# Antibody Fv design against a DUF2218 domain

The binder covered a surface made mostly of beta strands and their connecting loops on a DUF2218 domain-containing protein from Actinomycetes. Acidic side chains and threonines lay there alongside hydrophobic residues.

Target sequence: MTQQSFRQTANVTIDRPARYGKQLASHIGHKVTVDTVDNGWIAHIAGGLGSITPQASTLDLVAEGVDDASLERIKDVLERHLRKFAGELDIKVDWS

Starting design: VH: EVQLLESGGRLVQPGGSLTLSCAASGFTNNINAMSWLRQAPGKGLEWVSGIVQILNRNYYAASVKGRFTISRDNSKNTLYLQMNSLTADDTAVYYCAKPVFSSEDSGRTTYWGQGTLVTVSS VL: DIQMTQSPSTLSASVGDRVNITCRASQSDIDNIAWYQQKPGKAPKFLMYKVSTLSTGVPSRFSGSGSGTEFTLTISSLQPDDFATYYCQHHRLTPSTFGQGTKVEIK

Co-folded model of the target and the binder:
């Protein structure tokens, strides 16, 4: 029951991180279970987890998959929807 | 079969220390959150501490912050609560709880252990 | 900190009665409310979350409603197995807070 090594993070600089974070979590929550924490959300995607944490000037994303394919799917779901909601904003989503 | 089993509760003197354990077995989902809760005799439920691995964060109720430390050993699937500077107000049954994702619940349910009794008395 | 206040503290009822238990939050920006059932000597049992979504295996006589600061657990026709203490919870993964409990006992 140990799961490690399939984790990446992105700290996305964006205007109104709380608004976009809530919008991202709400949209994803129509399709998957989303848990709330004190300052963010954790979504259950592709057998793994995606966390969404608004900060002062960034929206912090964590993807934690059960394997490489799961990790890549979680990253894609978070990034695609954030880019769609951000519209014409020039955001950079750099996973590490 | 999923199971949470608390252990380590006993009688201790005020000012003493105690470590509780919660062994988790049979869980197949990847929610790495667990909590300690307590219930004083004849009283309601109180959340005490929680750990959320994906966030690398530990959380504490104000009543225990600075005195209690939550930790886990992933190799043993075991949650710990180190309790220091105990007072009579800490007397309670302590439960561990783990949220899980279940397709049968169309989402999430929470499993609870049976509890372990901590008594702080001179 | 969000406080959850339940009423009544104790409720006496007969089998077949409709029972309502109220939970009031100290703030109006509540995301989720969960309800638990607890019998003496046992760990709490998860009944429902997101105000009105039943956990698997919970009988349909249990229902939840409410918004804003006031939430209600309803048992439409009380059964012998329903005599217990009920708790509401501000349902977050962590941290969370519970109401003081409502004991439903036989009249």
């Amino acid at each position: 029951m140990t799961q490690q090594s399939f984790r990446q993070t992105a700290n996305v600089t964006i205007d109104r991180p709380a608004r976009y974070g809530k919008q991202l979590a709400s949209h994803i929550g129509h399709k998957v279970t989303v848990d709330t924490v004190d300052n963010g959300w954790i979504a259950h995607i592709a057998g793994g987890l995606g966390s969404i944490t608004p900060q002062a000037s960034t929206l912090d994303l964590v993807a934690e998959g059960v394997d490489d394919a799961s990790l890549e799917r979680i990253k894609d779901v978070l990034e695609r929807h954030l880019r769609k909601f951000a519209g014409e904003l020039d955001i950079k989503v750099d996973w590490s | 079969e999923v199971q949470l089993l608390e252990s380590g509760g006993r009688l201790v003197q005020p000012g003493g220390s105690l470590t509780l354990s919660c062994a988790a077995s049979g869980f197949t989902n990847n929610i790495n959150a667990m909590s300690w809760l307590r219930q004083a005799p004849g009283k309601g439920l109180e959340w005490v501490s929680g750990i959320v691995q994906i966030l690398n964060r530990n959380y504490y109720a104000a009543s225990v912050k600075g005195r209690f430390t939550i930790s886990r050993d992933n190799s043993k699937n075991t949650l710990y609560l180190q309790m220091n500077s105990l007072t009579a107000d800490d007397t309670a049954v302590y439960y561990c709880a783990k949220p899980v994702f279940s397709s049968e619940d169309s989402g999430r349910t929470t499993y609870w252990g049976q509890g372990t009794l901590v008594t702080v008395s001179s | 900190d969000i406080q959850m206040t339940q009423s009544p503290s104790t409720l006496s009822a007969s089998v077949g009665d409709r029972v309502n238990i109220t939970c009031r939050a100290s703030q109006s920006d509540i995301d989720n409310i969960a309800w638990y059932q607890q019998k003496p000597g046992k760990a709490p049992k998860f009944l429902m979350y997101k105000v009105s979504t039943l956990s698997t295996g919970v009988p349909s006589r249990f229902s939840g409603s409410g918004s804003g600061t006031e939430f209600t657990l309803t048992i439409s026709s009380l059964q012998p197995d329903d005599f217990a203490t009920y708790y509401c919870q501000h349902h977050r993964l962590t941290p969370s807070t519970f109401g003081q409990g409502t004991k439903v006992e036989i009249k």

All structures and outcomes here were computed, with each effect inferred by comparing predicted interfaces, and none was measured. Numbering is sequential along each chain. Binder residues are labelled heavy-chain or light-chain, and all others belong to the target. Each round was built on, and compared with, the best design so far, called the template.

## Round 1

Glycine went in place of heavy-chain Phe101, a CDR-H3 residue that rested against the target's Thr33 and His44. The variant ranked better and became the template. Glycine only grazed Thr33 and Asp35, but the pose shifted: heavy-chain Ile54 reached Gly50, while heavy-chain Arg108 lost its salt bridge to Asp35. Removing the ring may have let the loop settle more comfortably.

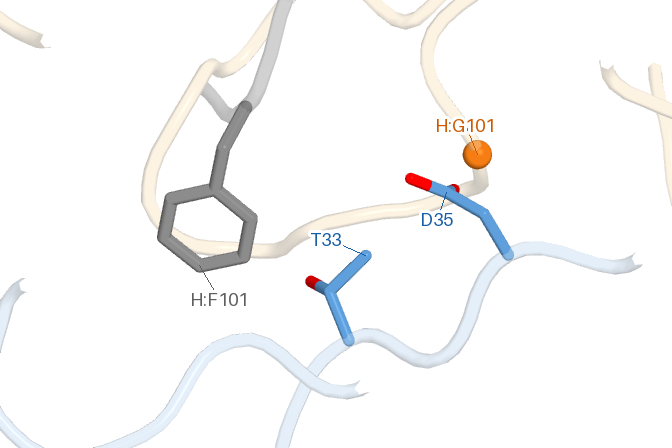
Glycine (orange) in place of heavy-chain Phe101 (gray), with the target's Thr33 and Asp35 in blue. Each close-up shows one of several predicted models, with close polar atoms joined by dashes; a bond that most other predictions lack is treated as absent in the text.

## Round 2

Proline was tried in place of heavy-chain Asp105, which lay in CDR-H3 at the fringe of Thr33. The result was a large predicted loss, with no reliable placement of the binder. So faint a contact hardly explains this; proline may have forced an unsuitable backbone shape.

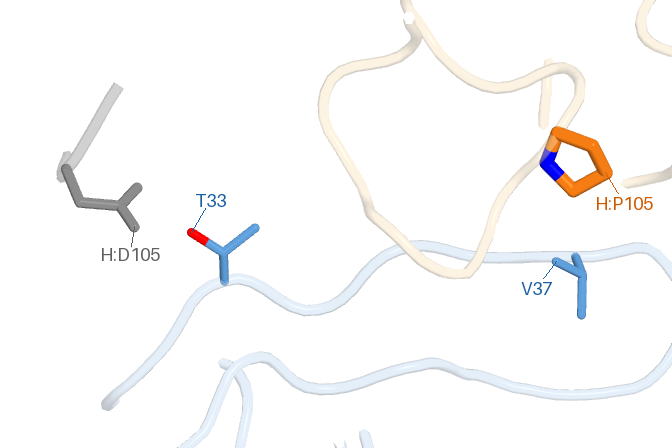
Proline in place of heavy-chain Asp105, with target Thr33 and Val37.

## Round 3

Valine went in place of light-chain Arg92, which leaned on Thr36 and Asp38 from CDR-L3. This ranked far worse, and the binding mode became uncertain. Valine probably lacked the reach of arginine, as well as a charge suited to this acidic stretch.

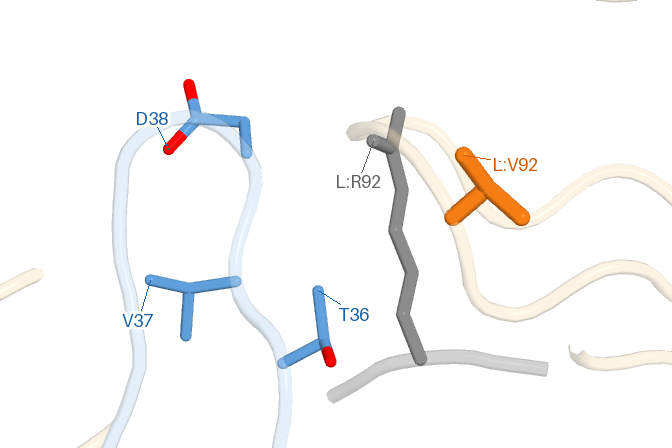
Valine in place of light-chain Arg92, with target Thr36, Val37 and Asp38.

## Round 4

The next swap put tyrosine in place of light-chain Arg92, again at the contact with Thr36 and Asp38. It underperformed badly in silico and gave no dependable pose. A large polar side chain was apparently no substitute for arginine's flexible stem and charged tip.

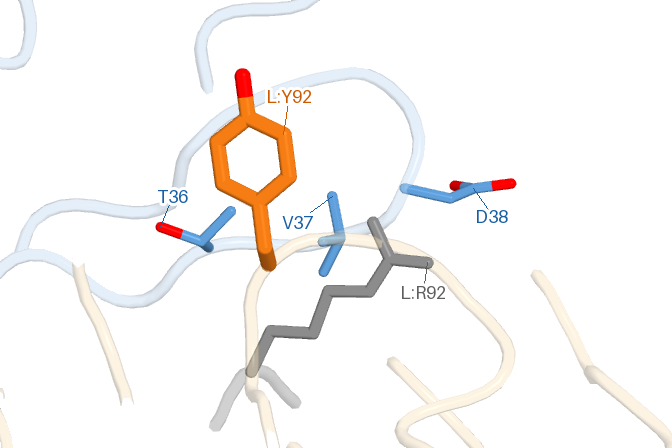
Tyrosine in place of light-chain Arg92, with target Thr36, Val37 and Asp38.

## Round 5

Arginine was put in place of heavy-chain Gly101, which only brushed Thr33 and Asp35. The design ranked worse. Arginine lay against Thr33, and light-chain Asn32 gained a hydrogen bond to Thr36, so added contacts did not ensure a gain. With phenylalanine also behind glycine, this position seemed to favor minimal bulk.

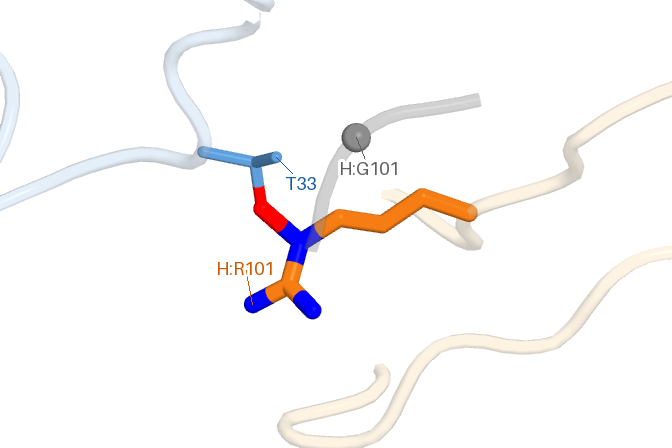
Arginine in place of heavy-chain Gly101, with target Thr33.

## Round 6

This round paired arginine in place of light-chain Leu93 with tyrosine in place of light-chain Pro95, both in CDR-L3. The leucine sat against Asp35 and Val37 and formed a backbone-to-backbone hydrogen bond with Thr36, while the proline rested on Asp38. A large predicted loss followed, and the binder could not be placed with confidence. Either bulkier residue might have disrupted the loop's close fit.

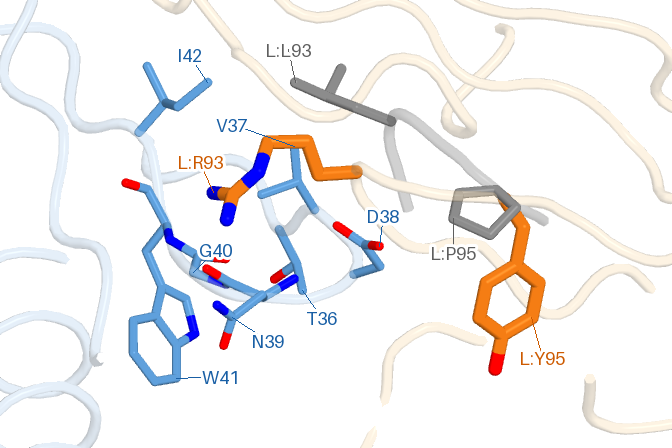
Arginine and tyrosine in place of light-chain Leu93 and Pro95, with the target's Thr36 to Ile42.

## Round 7

Isoleucine went in place of heavy-chain Ser102, which shared a backbone hydrogen bond with Thr33. The ranking was about the same, and the template stayed. The bond disappeared and isoleucine only skimmed Asp35 and His44, suggesting that this template depended little on the serine.

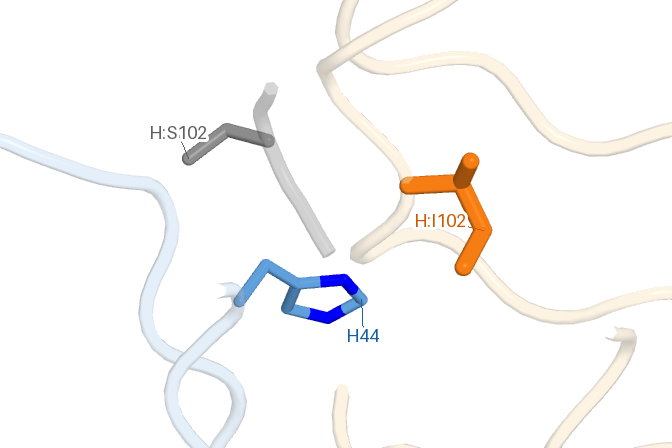
Isoleucine in place of heavy-chain Ser102, with target His44.

## Round 8

Lysine was tried in place of heavy-chain Ser103, which touched and hydrogen-bonded to Thr33. The variant drew level with the template and was not kept. Lysine bonded to the backbone of Gly29 and His30, lay against His30 and Val32, and made a backbone hydrogen bond with Thr33. The salt bridge from heavy-chain Arg108 to Asp35 also returned. The cost of ordering a flexible side chain may have offset these contacts.

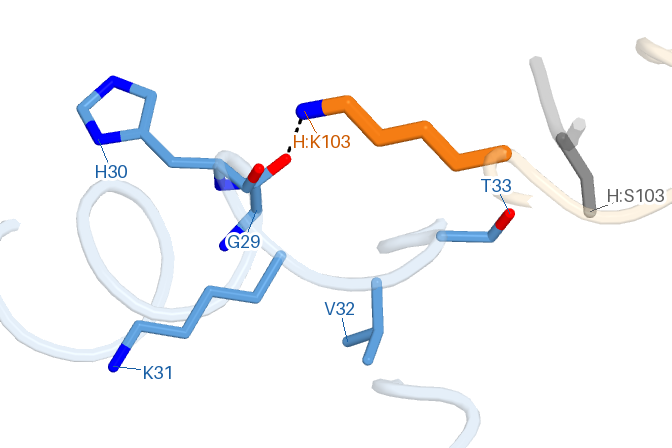
Lysine in place of heavy-chain Ser103, with the target's Gly29 to Thr33.

## Round 9

Phenylalanine in place of heavy-chain Ile54 was combined with tyrosine in place of light-chain Leu93. The isoleucine, in CDR-H2, nestled among Ile42, Leu49, Gly50, Val62 and Glu64 and had a backbone hydrogen bond with Arg7; the leucine lay along Asp35 to Val37. The pair ranked far worse, leaving the pose unresolved. Aromatic rings may have been too bulky for one or both sites.

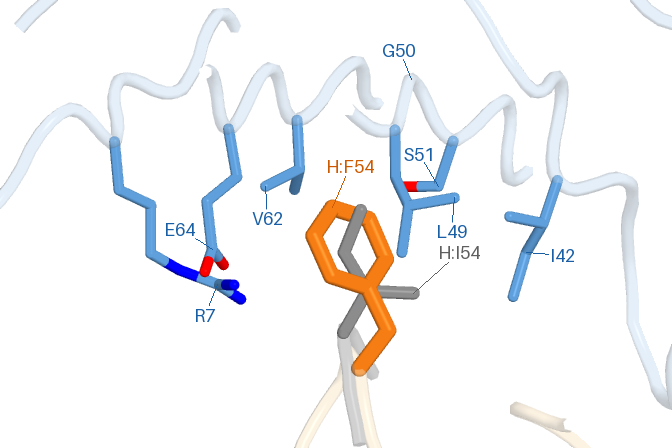
Phenylalanine in place of heavy-chain Ile54, with target Arg7, Ile42, Leu49, Gly50, Ser51, Val62 and Glu64.

## Round 10

Glutamate went in place of light-chain Leu93, and histidine in place of light-chain Thr94. The original residues paired their backbones with Thr36 and Asp38, respectively. The variant underperformed heavily in silico, with no trustworthy pose. Glutamate near Asp35 could have been repelled, though the histidine's share was unknown.

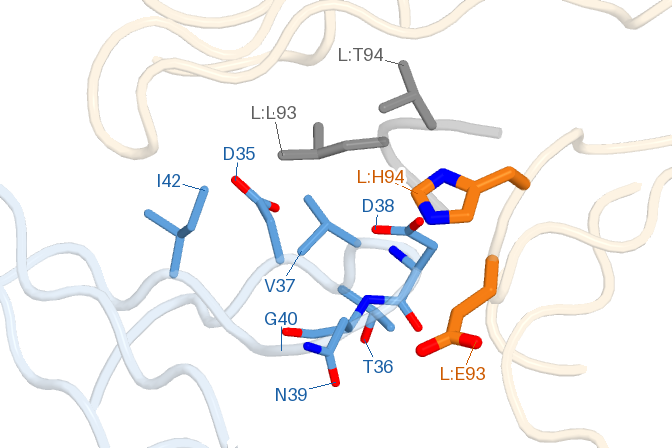
Glutamate and histidine in place of light-chain Leu93 and Thr94, with the target's Asp35 to Gly40 and Ile42.

## Round 11

A single swap put threonine in place of light-chain Leu93, the partner of Asp35, Thr36 and Val37. It brought a large predicted loss. The binder shifted, leaving threonine at the margin of Asp38 and Asn39. Heavy-chain Leu55 left Val37 and Ile42, and heavy-chain Ile54 left Gly50, although heavy-chain Asn32 met Ile42 and light-chain Asp31 formed a salt bridge with Lys22. Leucine's longer hydrophobic side chain had probably helped hold both chains in register.

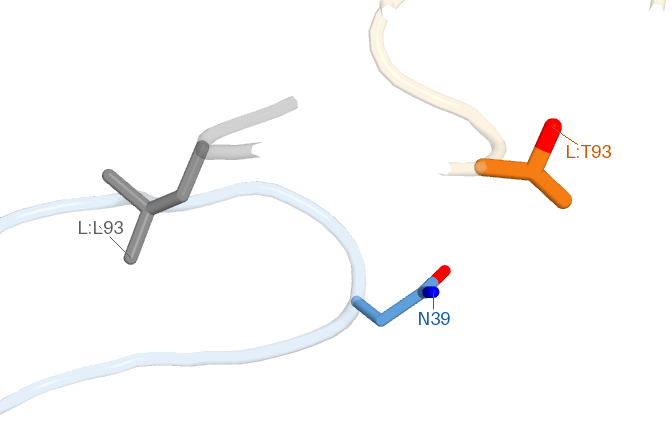
Threonine in place of light-chain Leu93, with target Asn39.

## Round 12

Isoleucine in place of heavy-chain Val52 accompanied valine in place of light-chain Arg92. The original valine, in CDR-H2, only grazed Val37 and Ile42, while the arginine lay on Thr36 and Asp38. The combination ranked far worse. In a shifted pose, isoleucine did pack against Val37, but the new valine merely brushed Asn39, heavy-chain Leu55 lost Val37 and light-chain Leu93 lost Asp35. Round 3 suggested that the light-chain swap was enough to explain the loss.

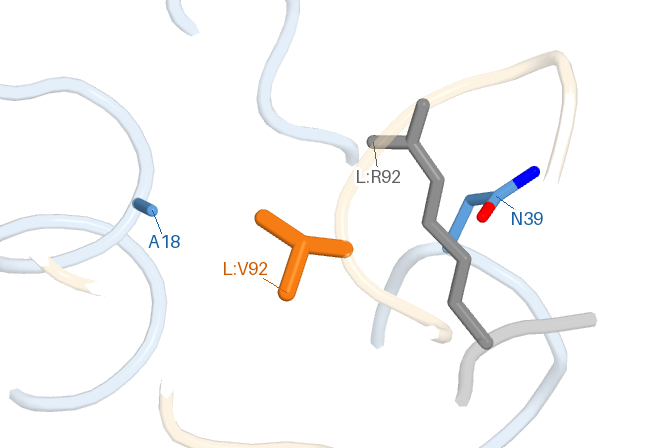
Valine in place of light-chain Arg92, with target Ala18 and Asn39.

## Round 13

Aspartate went in place of heavy-chain Tyr59, which touched and hydrogen-bonded to Asp38, and valine in place of light-chain Leu93, which lay along Asp35 to Val37. The predicted outcome was essentially unchanged, so the template was retained. Aspartate made no lasting contact, valine only skimmed Asp38 and Asn39, and heavy-chain Leu55 left Val37 and Ile42. The shifted pose may have compensated: heavy-chain Arg57 bonded to the backbone of Asp38, and heavy-chain Val100 took over the backbone pairing with Thr36. The leucine was therefore replaceable in at least this combination.

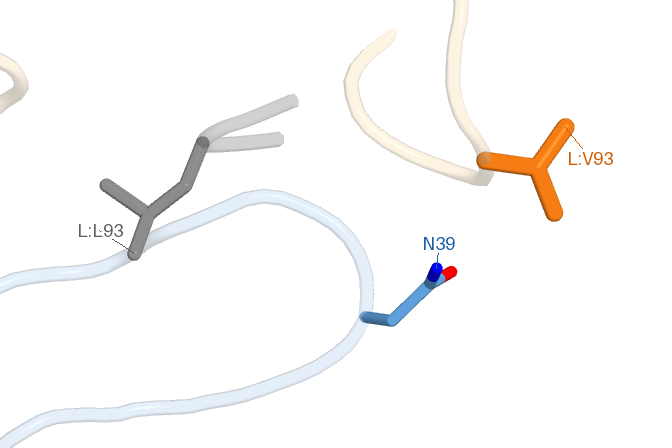
Valine in place of light-chain Leu93, with target Asn39.

## Round 14

Isoleucine in place of heavy-chain Val52, on the edge of Val37 and Ile42, was now paired with aspartate in place of light-chain Arg92, which contacted Thr36 and Asp38. The predicted loss was large. The binder took a different pose, with isoleucine still making only glancing contact and aspartate displaced toward Ala18 and Pro54. Repulsion from Asp38 was a plausible cause, though the swaps were not separated.

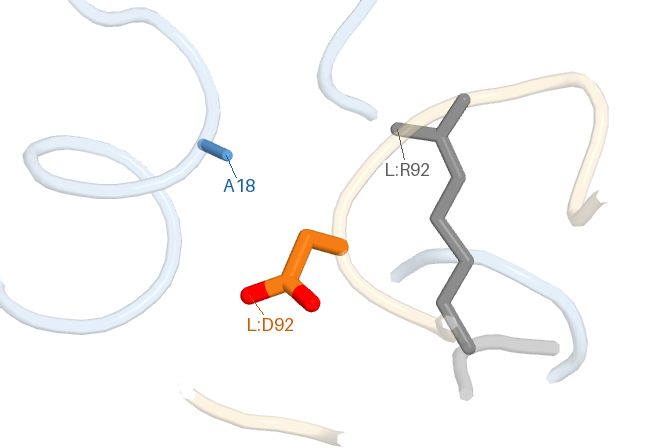
Aspartate in place of light-chain Arg92, with target Ala18.

## Round 15

Lysine was put in place of light-chain Arg92, keeping a positive charge beside Thr36 and Asp38. It ranked far worse. Lysine found no stable partner, and as the pose shifted, heavy-chain Tyr59 lost Asp38 and light-chain Leu93 lost its backbone bond to Thr36. Charge alone seemed insufficient, pointing to the shape and hydrogen-bonding capacity of arginine's flat guanidinium group.

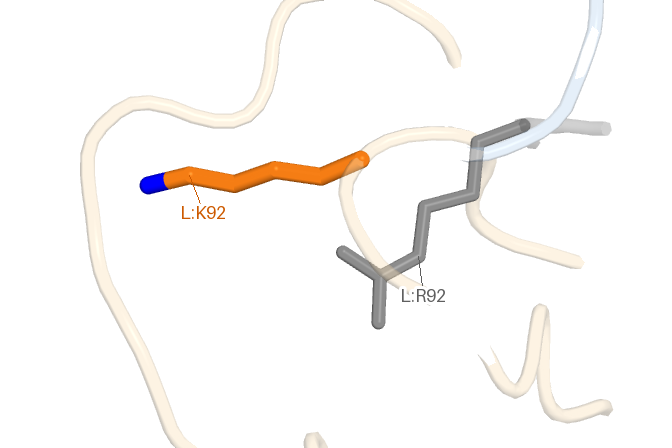
Lysine in place of light-chain Arg92, with no target residue near enough to draw.

## Round 16

Aspartate went in place of light-chain His91, a CDR-L3 residue with no persistent target contact. The variant outperformed the template by a wide margin in silico and replaced it. Aspartate had no steady contact either, but the pose shifted. Heavy-chain Ser102 paired its backbone with Thr33, and heavy-chain Ser103 bonded to the backbone of His44 and Ile45, while heavy-chain Tyr59 let go of Asp38. The effect was presumably indirect, perhaps through repositioning CDR-H3.

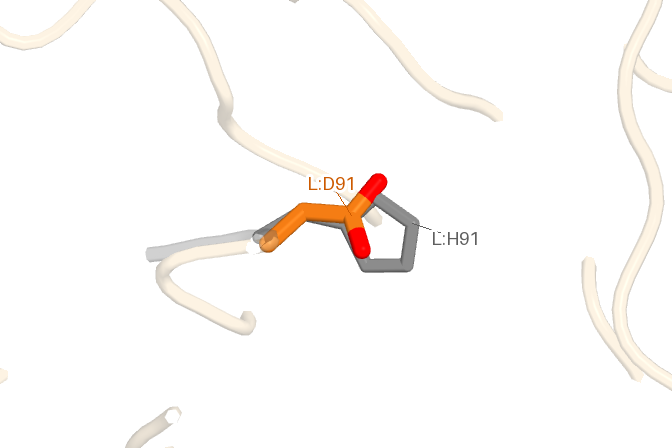
Aspartate in place of light-chain His91, with no target residue near enough to draw.

## Round 17

Glycine in place of heavy-chain Ser106 came with alanine in place of light-chain Thr94. The serine loosely bordered Gly29 to Thr33, and the threonine paired its backbone with Asp38. This was a predicted gain, and both swaps were kept. Glycine made a backbone hydrogen bond with Thr33, and alanine preserved the pairing with Asp38. Heavy-chain Tyr59 returned to Asp38, heavy-chain Arg108 regained its salt bridge with Asp35, and heavy-chain Ser103 traded bonds to the backbone of His44 to Ala46 for packing on His44. Smaller residues may have allowed a closer approach, but neither swap could be credited alone.

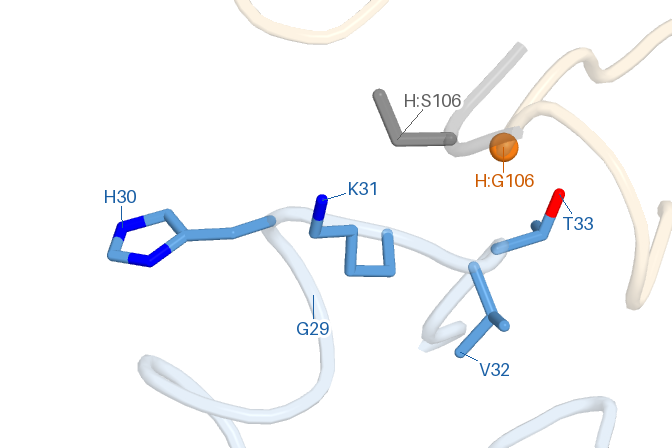
Glycine in place of heavy-chain Ser106, with the target's Gly29 to Thr33.

## The resulting design and the target's preferences

The best design came from round 17 and carried heavy-chain Gly101 and Gly106 with light-chain Asp91 and Ala94. It ranked far better than the start, and its interface was predicted with confidence.

Final design: VH: EVQLLESGGRLVQPGGSLTLSCAASGFTNNINAMSWLRQAPGKGLEWVSGIVQILNRNYYAASVKGRFTISRDNSKNTLYLQMNSLTADDTAVYYCAKPVGSSEDGGRTTYWGQGTLVTVSS VL: DIQMTQSPSTLSASVGDRVNITCRASQSDIDNIAWYQQKPGKAPKFLMYKVSTLSTGVPSRFSGSGSGTEFTLTISSLQPDDFATYYCQHDRLAPSTFGQGTKVEIK

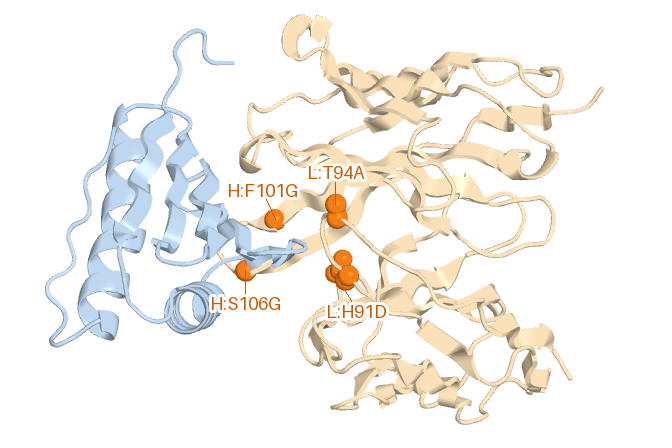
The final complex, with the target pale blue, the binder pale orange and side chains that differ from the start as orange spheres.

The predictions favored a CDR-L3 laid along the target's Asp35 to Asp38. Light-chain Arg92 was best left alone, since every replacement tried, even lysine, ranked far worse. Light-chain Leu93 supplied hydrophobic packing and backbone pairing, and only valine, together with a heavy-chain swap, matched it. Light-chain Ala94 sufficed for the backbone bond to Asp38, and light-chain Asp91 helped without steadily touching the target.

In the modelled complex, the aliphatic heavy-chain Val52, Ile54 and Leu55 covered the hydrophobic patch of Val37, Ile42, Leu49 and Val62. Heavy-chain Arg108 and Arg57 met the charges of Asp35 and Asp38, though these residues were never varied. Near Thr33, the predictions favored a CDR-H3 with small residues and accessible backbone, notably glycine at heavy-chain position 101. They argued against bulk there, against proline at heavy-chain position 105, and, less certainly because the swaps were paired, against aromatics at heavy-chain position 54 and aromatic or charged residues at light-chain position 93.